A surface crowded with charged side chains poses a hard chemical problem: a binder has to repay each charge it strips of water, and there is little nonpolar area to help. The site studied here, on a MoaD family protein from a Nitrososphaerales archaeon, was of that kind, largely helical and rich in glutamate.

Target sequence: MIKTQVRLLGDLREAMGKEKLEIELSSNLSLKELIEDKLLRYEKLEEHLIDPATKKIRTDIIILVNERSIESSIESEIVKDGDIITLAPVVAGG

Starting nanobody (VHH): QVQLVESGGGLVQAEGSLRLSCLVSGDYSNVYAMGWYRQAPGKQREFVARIFRLGATSYADSVRGRFTISKDNSKKTLYLQMGSLQPEDTAVYYCRLMSDDDYWGQGTQVTVSS

Backbone model:
Amino acid sequence: MIKTQVRLLGDLREAMGKEKLEIELSSNLSLKELIEDKLLRYEKLEEHLIDPATKKIRTDIIILVNERSIESSIESEIVKDGDIITLAPVVAGG
Amino acid sequence: QVQLVESGGGLVQAEGSLRLSCLVSGDYSNVYAMGWYRQAPGKQREFVARIFRLGATSYADSVRGRFTISKDNSKKTLYLQMGSLQPEDTAVYYCRLMSDDDYWGQGTQVTVSS
């Protein structure tokens, strides 16, 4: 059993009405699998994570694992027990 | 009560195409994703593709670029367009509705001959 936390910032926090989700996983999943299996089940979160034009995850969301940027794609980043994953929409300069 | 009925399977030559359909009956308003899984003889059931409420899709690496998942909410039907089929794609294909209570279809056989 792997326990991880997702922190939601900006419009994601506003949409969900909370800033963090506690997530339990039965095995190590990629970050993409965590997003698809655990986050996109919330309709409000899906509405703010998915670009309606491309039907893909928004490219302007910064994803941090333990306060550092991922170095590879979300497909190759593996979520470990105790990881804190932050989803931060970028607010462009104005 | 949710029921899933797959169709469109059959025998096809390698490099051929098939389109699978999954007709959904009942109320699926709490479903967050719909998908296709497959099981070849002697192997574990494996993920093929899934589609979320707002149209985001995900594919297994083995089918990416060859298969396309889609849905038509007005017809309550999930589709899998399978192209460039290979003998390794031979399996029973299952439709799945993903919710708090998972629902599975009975499966439809796809056989790809060389």
């Amino acid at each position: 059993m792997i326990k991880t936390q997702v922190r939601l910032l900006g419009d994601l926090r506003e949409a969900m009405g909370k800033e963090k989700l506690e997530i339990e996983l039965s095995s190590n999943l990629s970050l993409k699998e965590l997003i698809e299996d655990k986050l996109l089940r919330y309709e409000k979160l899906e509405e703010h994570l998915i670009d309606p034009a491309t039907k893909k995850i928004r490219t302007d969301i910064i994803i941090l694992v333990n306060e550092r940027s991922i170095e590879s794609s979300i497909e190759s980043e593996i979520v470990k027990d105790g990881d804190i994953i932050t989803l931060a929409p970028v607010v462009a300069g104005g | 009560q949710v029921q899933l009925v797959e169709s469109g399977g059959g025998l096809v030559q390698a490099e051929g195409s098939l389109r699978l359909s999954c007709l959904v009956s009942g109320d699926y308003s709490n479903v967050y994703a719909m998908g296709w899984y497959r099981q070849a003889p002697g192997k574990q059931r494996e993920f093929v593709a899934r589609i979320f409420r707002l149209g985001a899709t995900s594919y297994a690496d083995s089918v990416r670029g060859r298969f396309t998942i889609s849905k038509d909410n007005s017809k309550k039907t999930l589709y899998l367009q399978m192209g460039s089929l290979q003998p390794e794609d031979t399996a029973v294909y299952y439709c799945r509705l993903m919710s708090d209570d998972d629902y599975w279809g009975q499966g439809t056989q796809v056989t790809v001959s060389s």

Residues are numbered sequentially along each chain, not by an antibody scheme. Every structure and outcome below was predicted by a model, and none was tested experimentally. Each trial was built on the current lead and compared with it, beginning with the starting design, which the model could not place reliably on the target.

Trial 1 made R50L in the binder's CDR2, and it ranked worse. Neither version had a dependable pose, so contacts could not explain the cost of exchanging a positive charge for a hydrocarbon. R50 stayed.

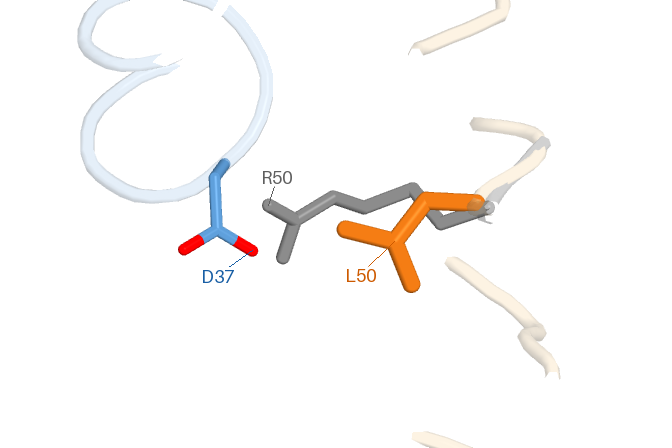
R50L near target D37, with the old binder laid onto the new pose, the old side chain gray, the new one orange and target residues blue. Dashes in these pictures mark polar contacts in a single prediction; the text counts only contacts that most of the models share.

Trial 2, R53T in CDR2, left the ranking about the same. The variant did take up a defined pose, with T53 against target E43 and a backbone hydrogen bond to target E46. Those contacts brought no clear advantage, and the substitution was not kept.

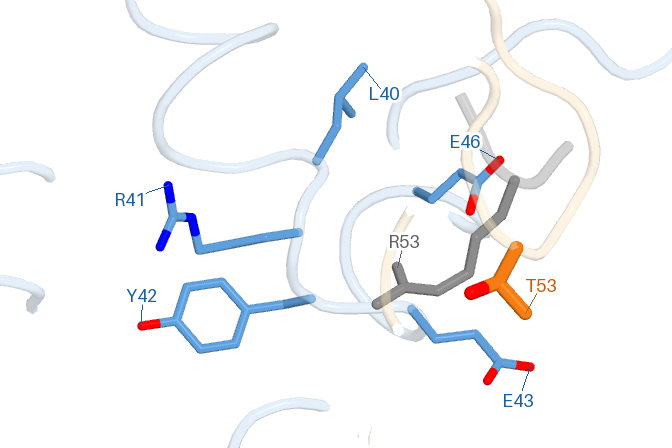
R53T with target L40, R41, Y42, E43 and E46.

With G55T in CDR2, trial 3 scored above the current lead. Where the glycine design had no settled placement, T55 made a backbone hydrogen bond to target E46 and rested on target P52. Threonine's branched side chain restricts the backbone, which may have steadied the loop. This variant became the current lead.

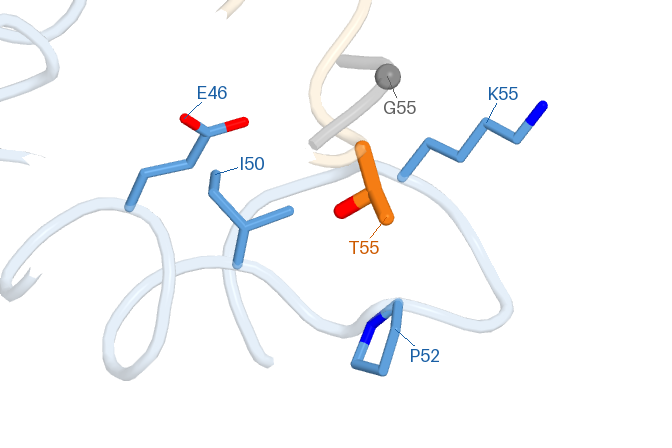
G55T with target E46, I50, P52 and K55.

Trial 4 combined R50H/D100Q, in CDR2 and CDR3, for a large predicted loss. Binder R50 had formed salt bridges with target E36 and D37, and binder D100 with target R41; the variant had no reliable pose. Removing complementary charges was the likely cause, though the two effects could not be separated. Both substitutions were dropped.

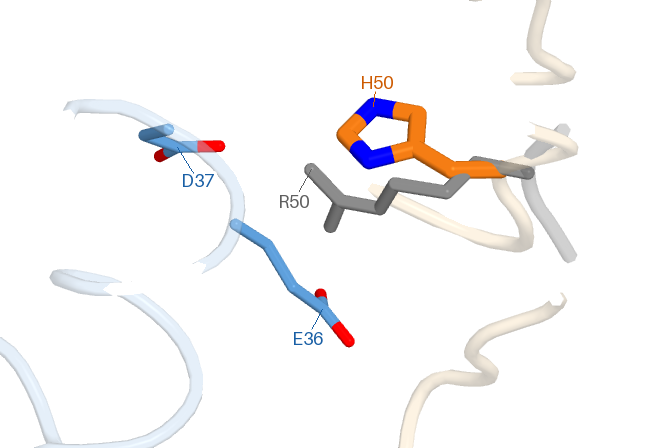
R50H with target E36 and D37.

Computed binding went down sharply in trial 5, with L54F in CDR2. Leucine had lain against target E43, E46 and E47, with a backbone hydrogen bond to E46. With phenylalanine the placement became uncertain, perhaps because a rigid ring fitted poorly among the glutamates. L54 was retained.

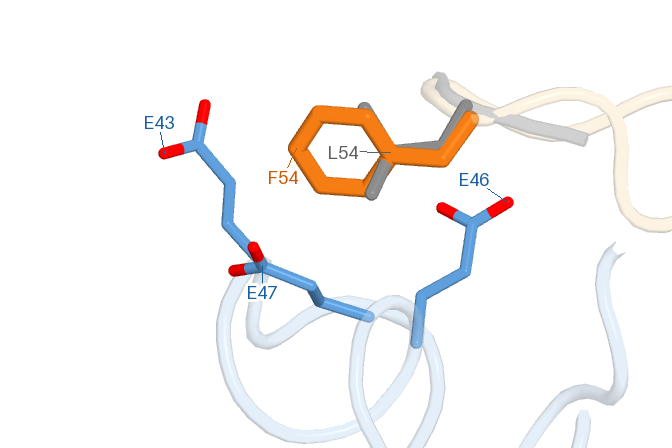
L54F with target E43, E46 and E47.

Trial 6, Y32W/F52W, outperformed the current lead in silico. In CDR1, W32 leaned on target R41 as tyrosine had. In CDR2, W52 kept phenylalanine's contacts with target E36 and L40 and added a hydrogen bond to the E36 backbone. Tryptophan's ring NH, a donor that phenylalanine lacks, offered a plausible explanation, but neither substitution was tested alone. Both were carried forward.

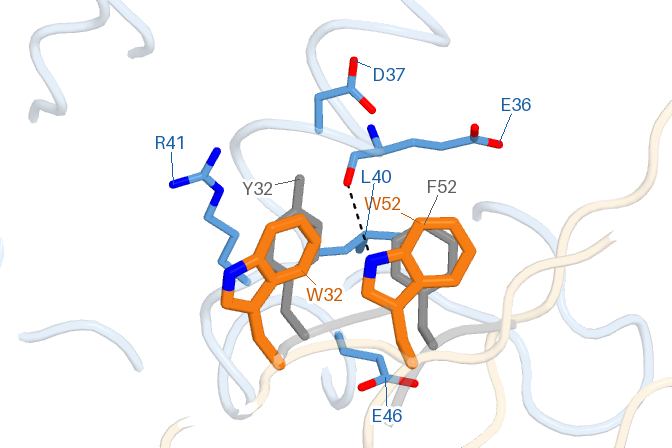
Y32W/F52W with target E36, D37, L40, R41 and E46.

The CDR2 pair L54Q/T55S ranked far worse in trial 7 and was discarded. The old residues had touched target E43, E46, E47 and P52 between them, each with a backbone hydrogen bond to E46. The new pair gave no trustworthy pose. Both substitutions reduced nonpolar surface, and either could have been responsible.

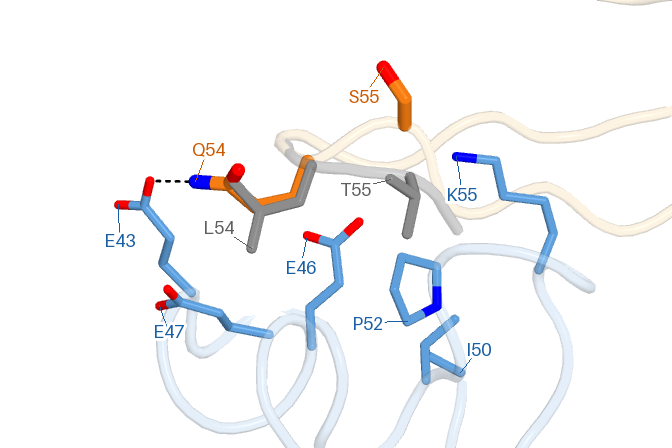
L54Q/T55S with target E43, E46, E47, I50, P52 and K55.

Trial 8 introduced S58H in CDR2 and scored far below the current lead. Serine had hydrogen-bonded to target E36, whereas histidine only grazed target K32 and E36. The ring probably could not reproduce the geometry of the short hydroxyl, and S58 stayed.

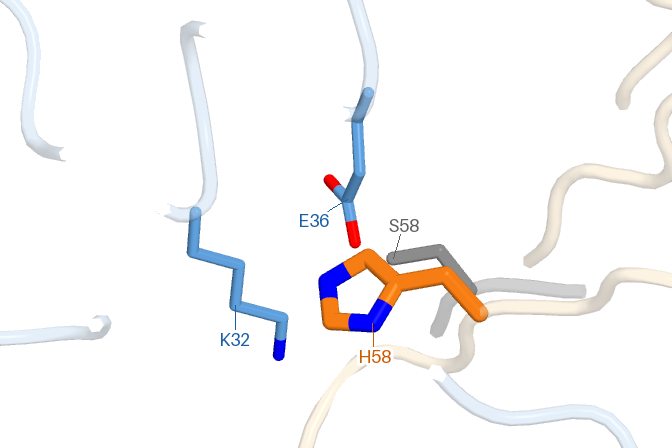
S58H with target K32 and E36.

In trial 9, L54R underperformed in silico and was set aside. Arginine preserved leucine's contacts with target E43, E46 and E47, including the backbone hydrogen bond, and added a salt bridge to E43. The contacts therefore did not explain the loss. An exposed ion pair may not have repaid the cost of desolvating and ordering a long side chain.

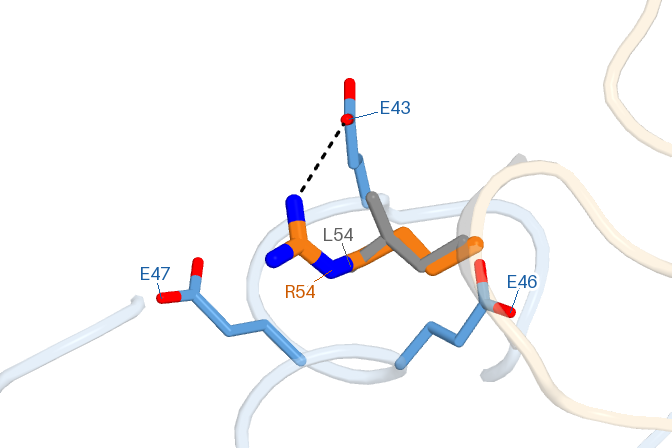
L54R with target E43, E46 and E47.

T55P brought a large predicted loss in trial 10. Threonine's backbone hydrogen bond to target E46 and its contact with target P52 gave way to an unresolved pose. Proline also restricts a loop, but it has no amide hydrogen to donate and may have imposed an unsuitable bend. T55 remained.

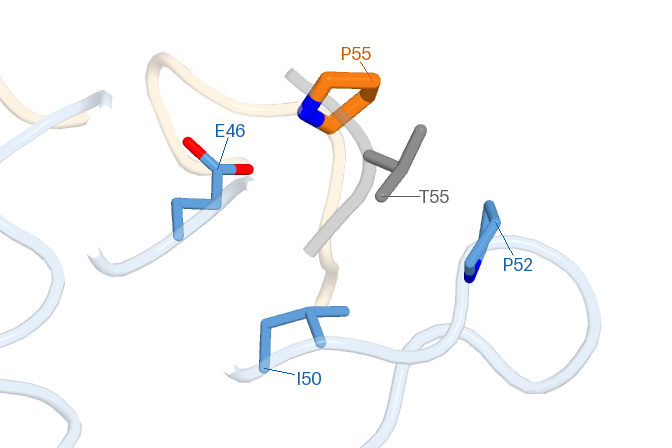
T55P, with the variant laid onto the earlier design's pose, near target E46, I50 and P52.

Trial 11 made L54V, which ranked worse and was not kept. Valine held on to target E43 and E46 and the backbone hydrogen bond but no longer reached target E47. Binder T55 gained a contact with target I50, apparently too little to offset the shorter side chain.

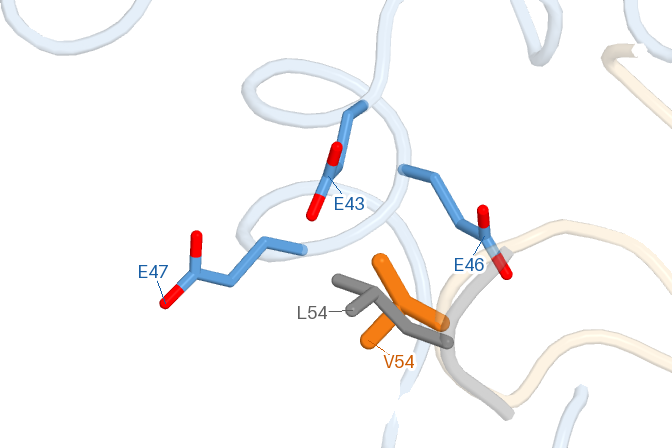
L54V with target E43, E46 and E47.

Computed binding was essentially unchanged by M98R, in CDR3, in trial 12. Methionine had made no consistent contact; arginine formed a salt bridge with target D37 but sat near the positive target R41. Binder R50 meanwhile switched from target D37 to E36, and binder S58 lost its hydrogen bond to E36. The gains and losses seemed to cancel, and M98 stayed.

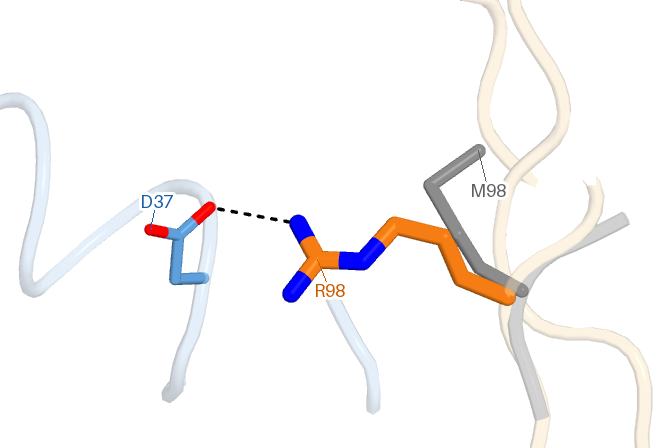
M98R with target D37.

Trial 13, S58Y, ranked far worse. In place of serine's hydrogen bond to target E36 there was no credible pose. Tyrosine also carries a hydroxyl, but presumably held it too far out, on too bulky a ring. The current lead was unchanged.

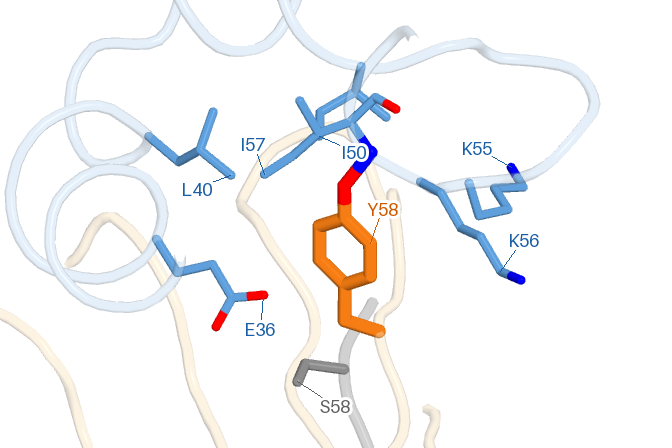
S58Y with target E36, L40, I50, K55, K56 and I57.

With S58F in trial 14, computed binding went down steeply. Phenylalanine had no side-chain donor to replace the bond to target E36, and the binder could not be placed with confidence. Together with histidine and tyrosine, it suggested that rings were poorly accommodated here. Serine was kept.

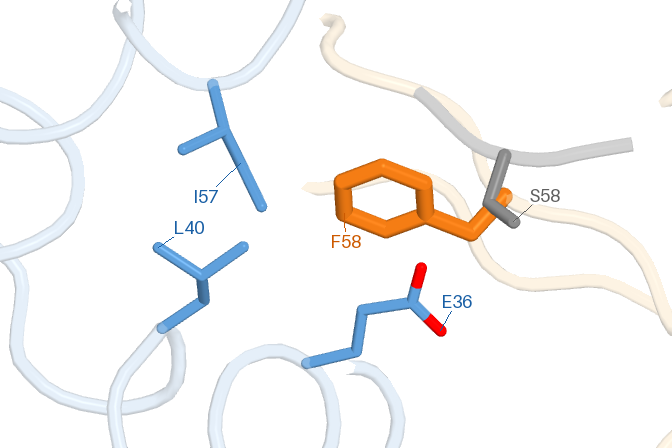
S58F with target E36, L40 and I57.

In trial 15, L54G scored far below the current lead and was dropped. Glycine removed the side chain that had lain along target E43, E46 and E47, and no firm pose emerged. Lost packing and a looser loop could both have contributed.

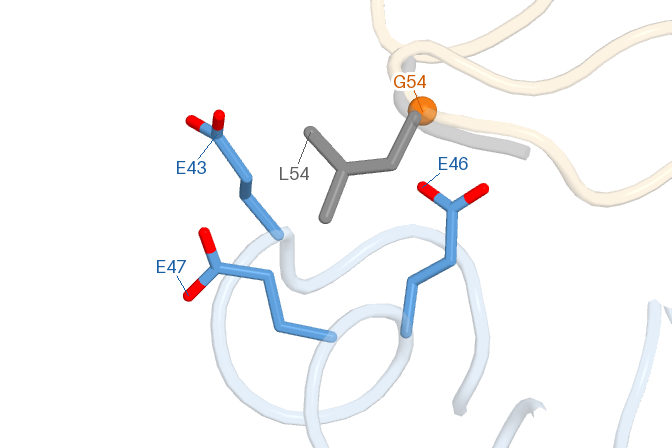
L54G with target E43, E46 and E47.

Trial 16 placed A56Y in CDR2 and gave a predicted gain. Alanine had touched target E46 and I50, with a backbone hydrogen bond to E46. Tyrosine kept all of this, extended to target L40 and E36, and hydrogen-bonded to E36. Its ring probably covered nonpolar surface beyond alanine's reach while bringing a donor to the acid. The substitution was kept.

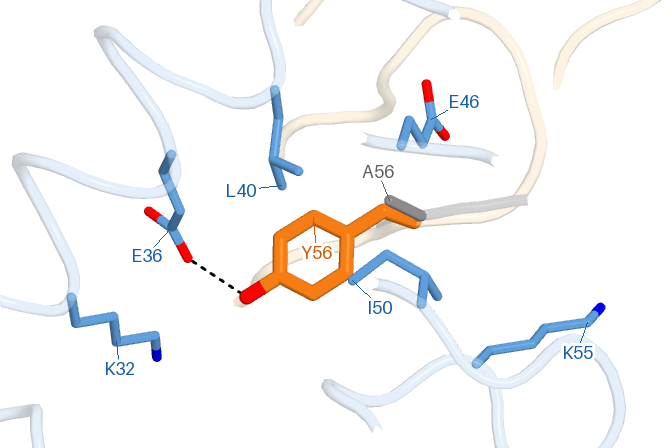
A56Y with target K32, E36, L40, E46, I50 and K55.

The best design overall carried Y32W/F52W/G55T/A56Y. It ranked far better than the start, although confidence in its predicted interface was only moderate.

Final sequence: QVQLVESGGGLVQAEGSLRLSCLVSGDYSNVWAMGWYRQAPGKQREFVARIWRLTYTSYADSVRGRFTISKDNSKKTLYLQMGSLQPEDTAVYYCRLMSDDDYWGQGTQVTVSS

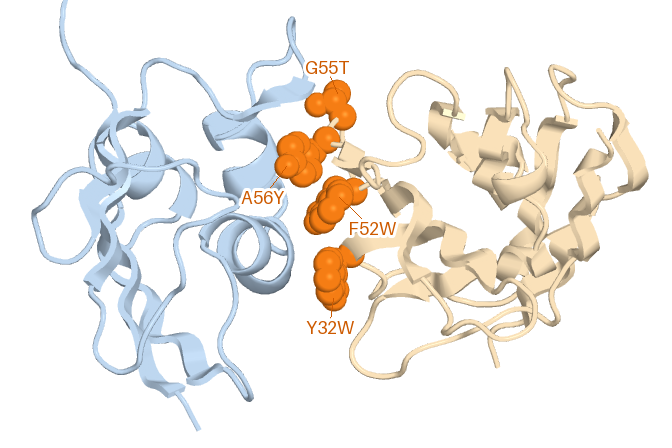
The whole final complex, with the target pale blue, the binder pale orange and side chains that differ from the start as orange spheres.

Against this target, the predictions favored an interface carried by CDR2. Binder residues 53 to 56 made backbone hydrogen bonds to target E46, with threonine preferred to glycine or proline at 55. Aromatic side chains able to donate hydrogen bonds, binder W52 and Y56, covered target L40 and engaged E36. Around them, binder R50 supplied a positive charge for target D37, S58 a small hydroxyl for target E36, and W32 a broad ring against target D37 and R41, though the tryptophans were supported only as a pair. Binder position 54 did best with leucine, suggesting that a medium-sized aliphatic chain suited the carbon stems of the target's glutamates.

The predictions disfavored replacing binder R50, putting rings at 58, and making 54 shorter, aromatic or positively charged. Despite the site's acidity, added arginines at binder 54 and 98 formed salt bridges without any predicted gain. The favored designs paired close shape fit with well-placed hydrogen-bond donors.